# Side-chain replacements in a nanobody against Citrobacter fumarase D

Target, fumarase D from Citrobacter: MSLQDEVRAYEIYAEMCQIVGDAVFGMVAAGHETKKVAIADVLRTEILRKDKWDERQIQMMELAVKLLEE

Starting nanobody, numbered sequentially along the chain: QVQLQESGGGLVQAGGSLRLSCAASGRTFDIVTMGWFRQAPGKEREFVAAIRWRNGSTYDADSVKGRFAISRDNAKNTVYLQMNSLKPEDTAVYYCAADGGFLLGFKPKQYDYWGQGTQVTVSS

A model of the two together, with the target as the first chain:
Amino acid sequence: MSLQDEVRAYEIYAEMCQIVGDAVFGMVAAGHETKKVAIADVLRTEILRKDKWDERQIQMMELAVKLLEE
Amino acid sequence: QVQLQESGGGLVQAGGSLRLSCAASGRTFDIVTMGWFRQAPGKEREFVAAIRWRNGSTYDADSVKGRFAISRDNAKNTVYLQMNSLKPEDTAVYYCAADGGFLLGFKPKQYDYWGQGTQVTVSS
Repeated sequence: MSLQDEVRAYEIYAEMCQIVGDAVFGMVAAGHETKKVAIADVLRTEILRKDKWDERQIQMMELAVKLLEE
Repeated sequence: QVQLQESGGGLVQAGGSLRLSCAASGRTFDIVTMGWFRQAPGKEREFVAAIRWRNGSTYDADSVKGRFAISRDNAKNTVYLQMNSLKPEDTAVYYCAADGGFLLGFKPKQYDYWGQGTQVTVSS
């Protein structure tokens, strides 16, 4: 794995973590439960909003849902 | 389904203060985040501040940190933007925005509901 590949993998992981953290803090602020199924459901709802999020952000949400369901 | 009405804009001297208000009506139960954006002539609409509706957590753009403060009055379904130490570069139309999603938005497209804007002019 090249240095560029390692940087890209880390950036992807960090972006996914940031999105999940954002969702969790938003859910906590609203008084919602934060079990992994609920987090995944929130992200699935956001994935449908391609008018709000660019392609990269949608891709990161999709990867995060995949990890939460493993 | 959510209507937003800004007020409180006007002309103020540099170094002065102004408080903007934004009243929400309609289906306000679904609001998770409210915020302020601004647009100077010839520039894109930019993020100023946001507040999480239910717990009051706030987020400020670096350019206004320490000078502007967003706050809320849930009983009146209203958010405020207290603007202190105003500079000529703060001159813009200020827009109230609201969204029902749980992710925090910093871009205009990430907010579903908008007011019509209120003009703030800071003279030197």

All structures and changes in binding were computed, and none was confirmed by measurement.

## R52->L

The R52->L mutant was predicted to lose affinity for the target. In the binder's CDR2, R52 had formed a salt bridge with target D22 and rested against target A29. Leucine kept only the A29 contact, and binder L104 also lost its backbone hydrogen bond to D22. This acidic site probably needed a polar partner. The starting design remained the incumbent.

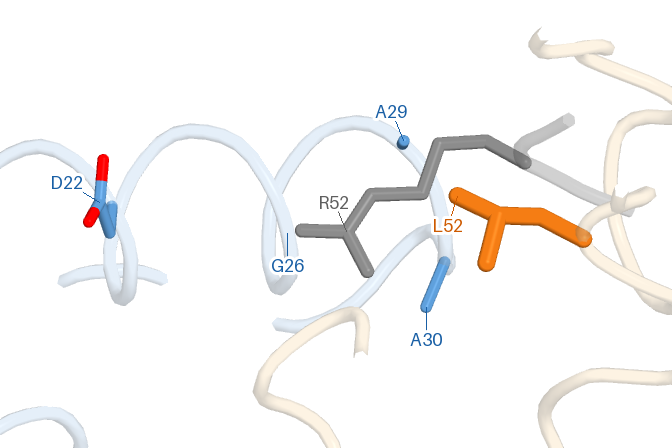
R52->L beside target D22, G26, A29 and A30, with the old side chain gray, the new one orange and target residues blue. In every panel, a dashed line is a polar contact in that particular model; some don't hold up in repeat predictions, and the text doesn't count them.

## F29->S, G101->A and L103->V

When F29->S, G101->A and L103->V were introduced, the modelled complex was tighter. Binder position 29, in CDR1, had no lasting target contact with either side chain. In CDR3, A101 settled against target E46, which glycine had only grazed. The shorter V103 retained target E46 and W53 but gave up D22, A23 and M61.

Binder R52 also left target A29 and traded its D22 salt bridge for a hydrogen bond to that residue's backbone. Binder R54 reached A29, and binder L104 exchanged its D22 hydrogen bond for packing. The loops may have seated better, though no single replacement could be credited. This mutant became the incumbent.

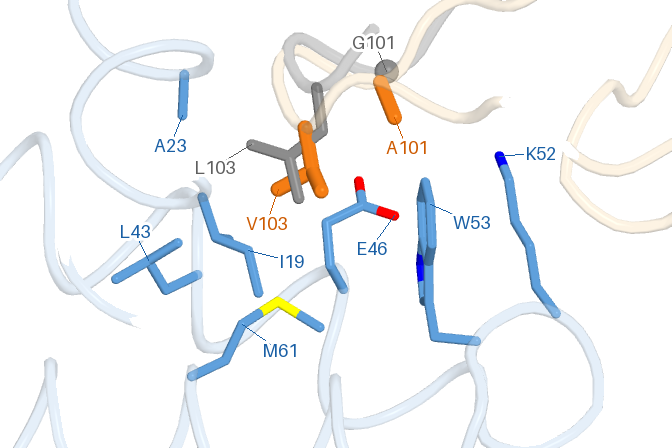
L103->V and G101->A among target residues including A23, E46, W53 and M61.

## A101->G, V103->L and K107->R

Relative to the incumbent, A101->G, V103->L and K107->R seemed to strongly disfavor complex formation in the prediction. Restoring these starting CDR3 residues at 101 and 103 recovered contacts with target D22 and A23, along with binder R52's salt bridge, but thinned the contact between position 101 and target E46. Binder K107 had paired with target D54, whereas arginine found no stable partner despite its matching charge. The reversions, the lost pair or both could have been responsible, and none of the replacements was kept.

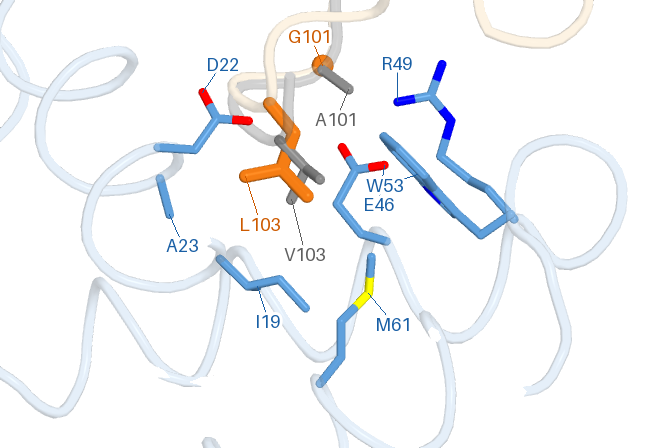
V103->L and A101->G near target D22, A23, E46, R49 and W53.

## F102->N

The F102->N mutant was predicted to lose much of its affinity. In CDR3, F102 had covered target A23, G26, M27, A30, H32 and V42, a largely nonpolar patch. With asparagine, the binder could not be placed reliably. A small polar amide was presumably a poor substitute for the broad aromatic ring, so F102 stayed.

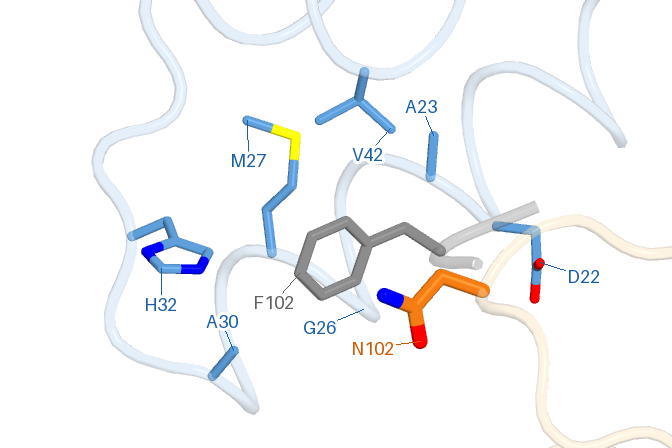
F102->N at the patch around target A23, G26, M27, A30, H32 and V42.

## D99->N

With D99->N, the computed complex was weaker. The CDR3 aspartate's salt bridge to target K52 became a hydrogen bond, and binder D112 lost its salt bridge to target R49. Because asparagine is nearly the same shape, the missing negative charge was the likely cause. D99 was retained.

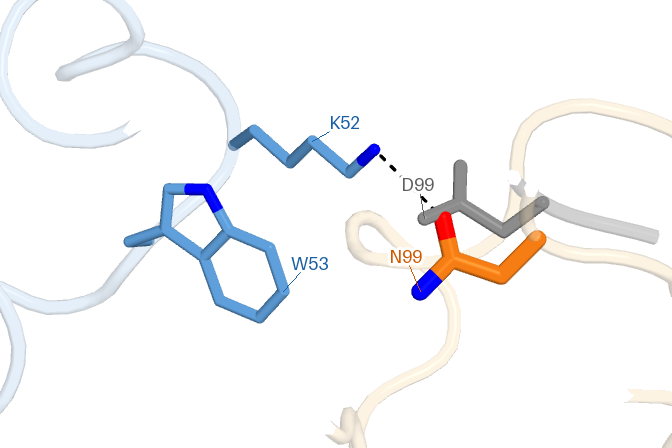
D99->N next to target K52 and W53.

## A101->R

Against the incumbent, A101->R was predicted to disfavor complex formation severely. The CDR3 alanine had sat against target E46, and arginine left the binding mode uncertain. Although its charge complemented the glutamate, the long side chain probably lacked room. Alanine stayed.

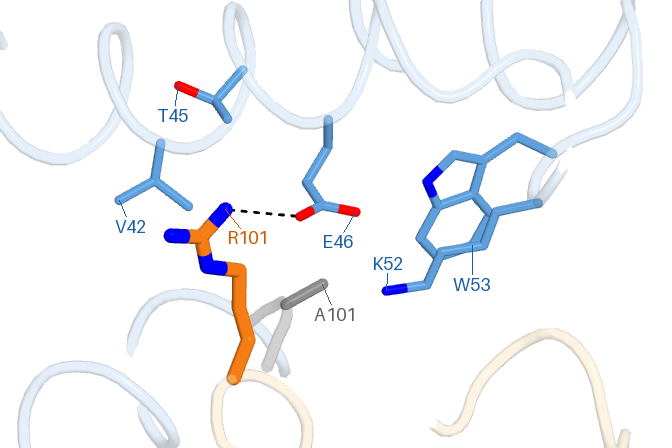
A101->R amid target V42, T45, E46, K52 and W53.

## R54->K

The R54->K mutant was expected to gain affinity. The binder's CDR2 arginine had touched target A29 and A30, while lysine kept the positive charge and touched only A29. These contacts did not explain the gain. The mutant became the incumbent.

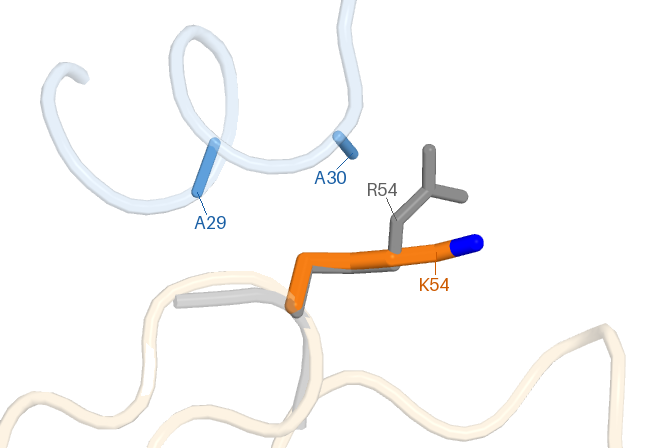
R54->K beside target A29 and A30.

## D99->Y

When D99->Y was introduced, the modelled complex was far weaker. Tyrosine gave up the salt bridge to target K52 and merely brushed target W53. Binder A101 lost its packing with target E46, and binder Q110 switched from lying against K52 to hydrogen bonding with its backbone. As with asparagine, the lost charge probably mattered, and the ring's bulk may have disturbed CDR3 further. The incumbent stood.

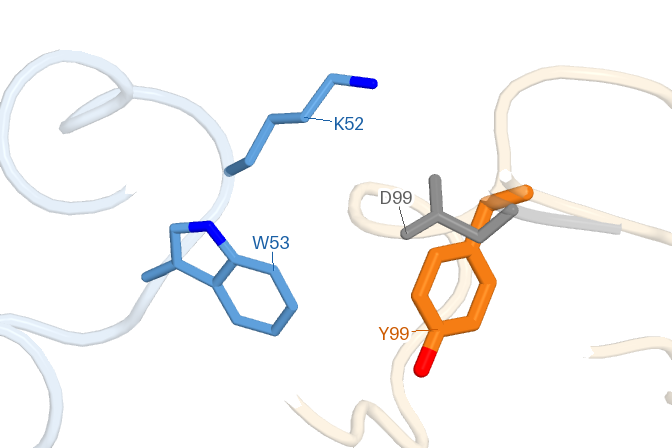
D99->Y near target K52 and W53.

## L104->W

Compared with the incumbent, L104->W appeared to disfavor complex formation in the model. Both side chains lay against target D22 from CDR3. Binder Y59 gained a hydrogen bond to target Q18, and binder A101 reached target W53, so the contacts gave no clear reason for the decline. Leucine was kept.

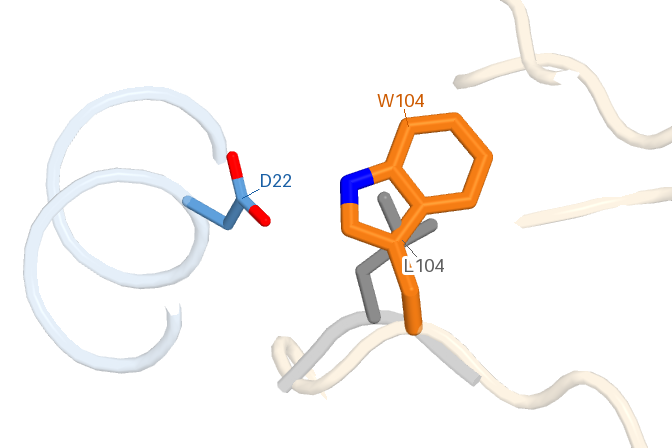
L104->W against target D22.

## L104->F, K107->H and D112->E

The mutant with L104->F, K107->H and D112->E was predicted to lose affinity heavily, and its placement was unreliable. In the incumbent's CDR3, L104 had touched target D22, K107 had paired with target D54, and D112 had bridged target R49 and K52. Histidine is shorter than lysine and mostly neutral, while glutamate holds its charge farther out than aspartate. Either could have upset the pairing, but their effects were inseparable from that of the new ring. All were discarded.

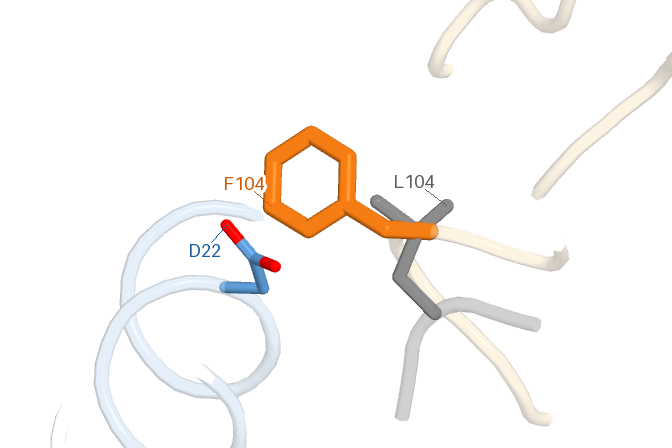
L104->F near target D22, with the mutant overlaid on the earlier design's pose.

## G105->P

With G105->P, the computed complex was much weaker and had no well-defined arrangement. The CDR3 glycine had made only glancing contact with target W53. Its value may have lain in its small size or backbone freedom, both of which proline removes. Glycine stayed.

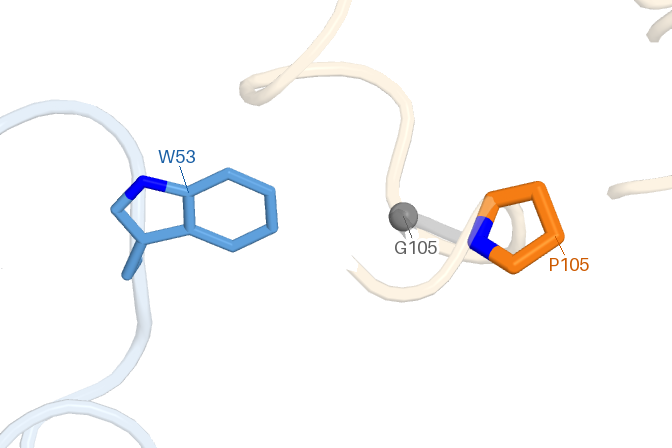
G105->P near target W53, superimposed on the earlier design's pose.

## Y59->F, D99->E and L104->Y

Relative to the incumbent, Y59->F, D99->E and L104->Y were predicted to disfavor complex formation sharply, leaving no trustworthy geometry. Binder Y59, in CDR2, had skimmed target D22, binder L104 had rested against it, and binder D99 had paired with target K52. The replacements removed a hydroxyl, lengthened the acid and put another aromatic at 104. No individual cause could be singled out, and the incumbent was unchanged.

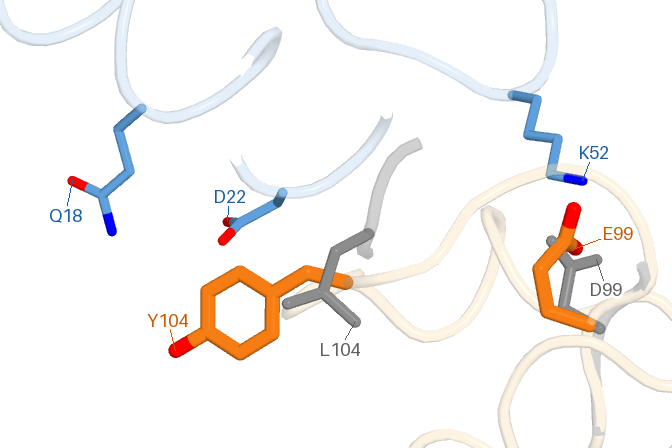
L104->Y and D99->E with target Q18, D22 and K52, overlaid on the earlier design's pose.

## G105->Y, K109->E and D112->Q

The mutant with G105->Y, K109->E and D112->Q was expected to lose a great deal of affinity and could not be docked with confidence. In CDR3, tyrosine added bulk where glycine had grazed target W53. Glutamate reversed the charge of binder K109, which had leaned on target K52, and glutamine removed the charge that had engaged target R49 and K52. Any of these might have contributed, and none was carried forward.

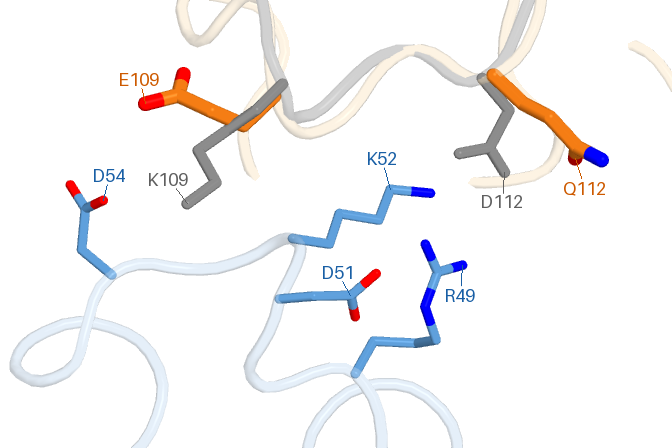
K109->E and D112->Q by target R49, D51, K52 and D54, superimposed on the earlier design's pose.

## N55->L

When N55->L was introduced, the predicted complex was tighter. This CDR2 position touched target A29 both before and after. Leucine plausibly suited the alanine's nonpolar methyl group better than an amide did. This mutant became the incumbent.

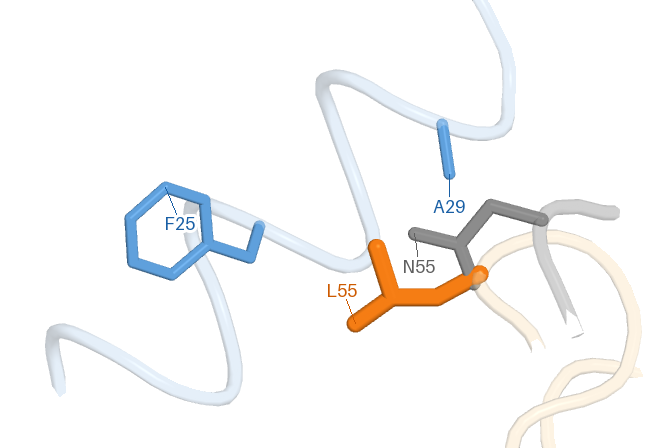
N55->L beside target F25 and A29.

## G105->R

Against the incumbent, G105->R seemed to greatly disfavor complex formation in the model, and no dependable binding mode emerged. Arginine replaced the CDR3 glycine at the edge of target W53. Since proline and the tyrosine-containing mutant had also fared badly, the loop probably needed glycine's compactness or flexibility here. G105 was retained.

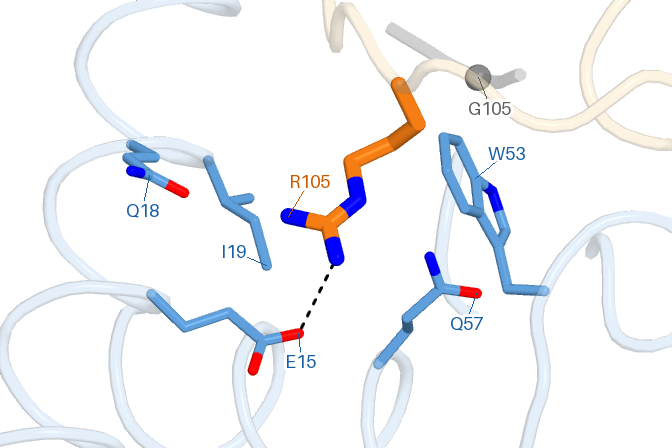
G105->R near target E15, Q18, I19, W53 and Q57, overlaid on the earlier design's pose.

## D99->S, A101->G and L104->V

The mutant with D99->S, A101->G and L104->V was predicted to lose much affinity, and its orientation was unresolved. Each replacement shrank a CDR3 side chain that had engaged the target: D99 at K52, A101 at E46 and W53, and L104 at D22. Lost charge and reduced packing may both have counted. The incumbent stood.

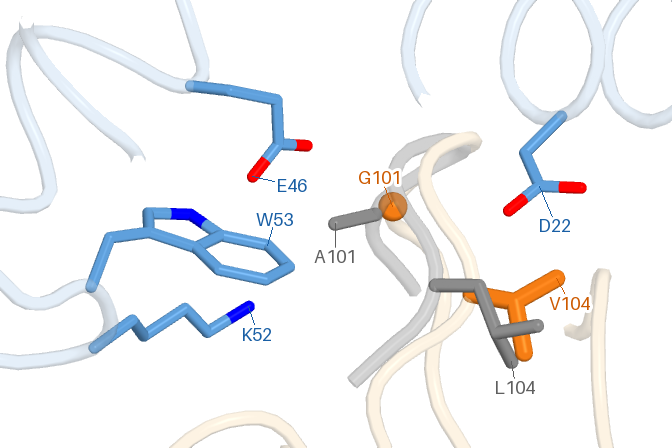
L104->V and A101->G near target D22, E46, K52 and W53, superimposed on the earlier design's pose.

## The resulting design and the target's preferences

The best design carried F29->S, R54->K, N55->L, G101->A and L103->V. It had a confidently modelled interface and was predicted to bind far better than the start.

Final sequence: QVQLQESGGGLVQAGGSLRLSCAASGRTSDIVTMGWFRQAPGKEREFVAAIRWKLGSTYDADSVKGRFAISRDNAKNTVYLQMNSLKPEDTAVYYCAADGAFVLGFKPKQYDYWGQGTQVTVSS

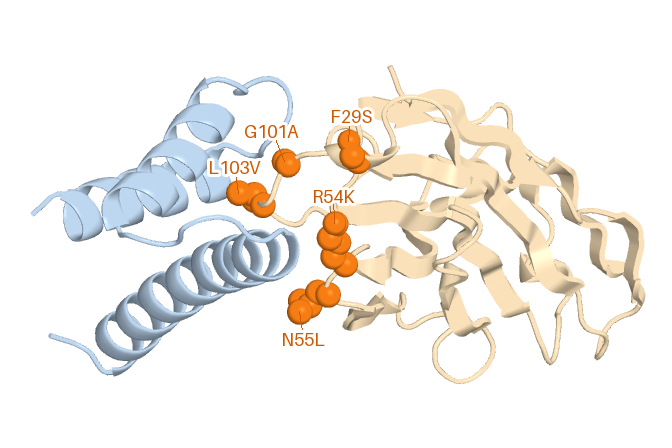
The whole final complex, with the target pale blue, the binder pale orange and side chains that differ from the start as orange spheres.

The predictions favored an interface carried mainly by CDR3, with aromatic F102 covering the target's helical patch around G26, M27 and V42. Beside it, compact A101 and V103 met target E46 and W53, although their benefit was seen only together with F29->S. Leucine at 104 and glycine at 105 outperformed every mutant that altered them.

The target's charged loop was best served by complementary charges: binder D99 for K52, binder D112 for R49 and K52, and binder K107 and K109 for D54. Of these, only D99 was tested alone. In CDR2, the models favored R52 as a hydrogen-bond donor to target D22, with lysine at 54 and nonpolar leucine at 55 against target A29.

The predictions argued against neutralizing binder position 99, putting leucine at 52, making 102 small and polar, adding bulk at 101 or 104, and replacing the glycine at 105.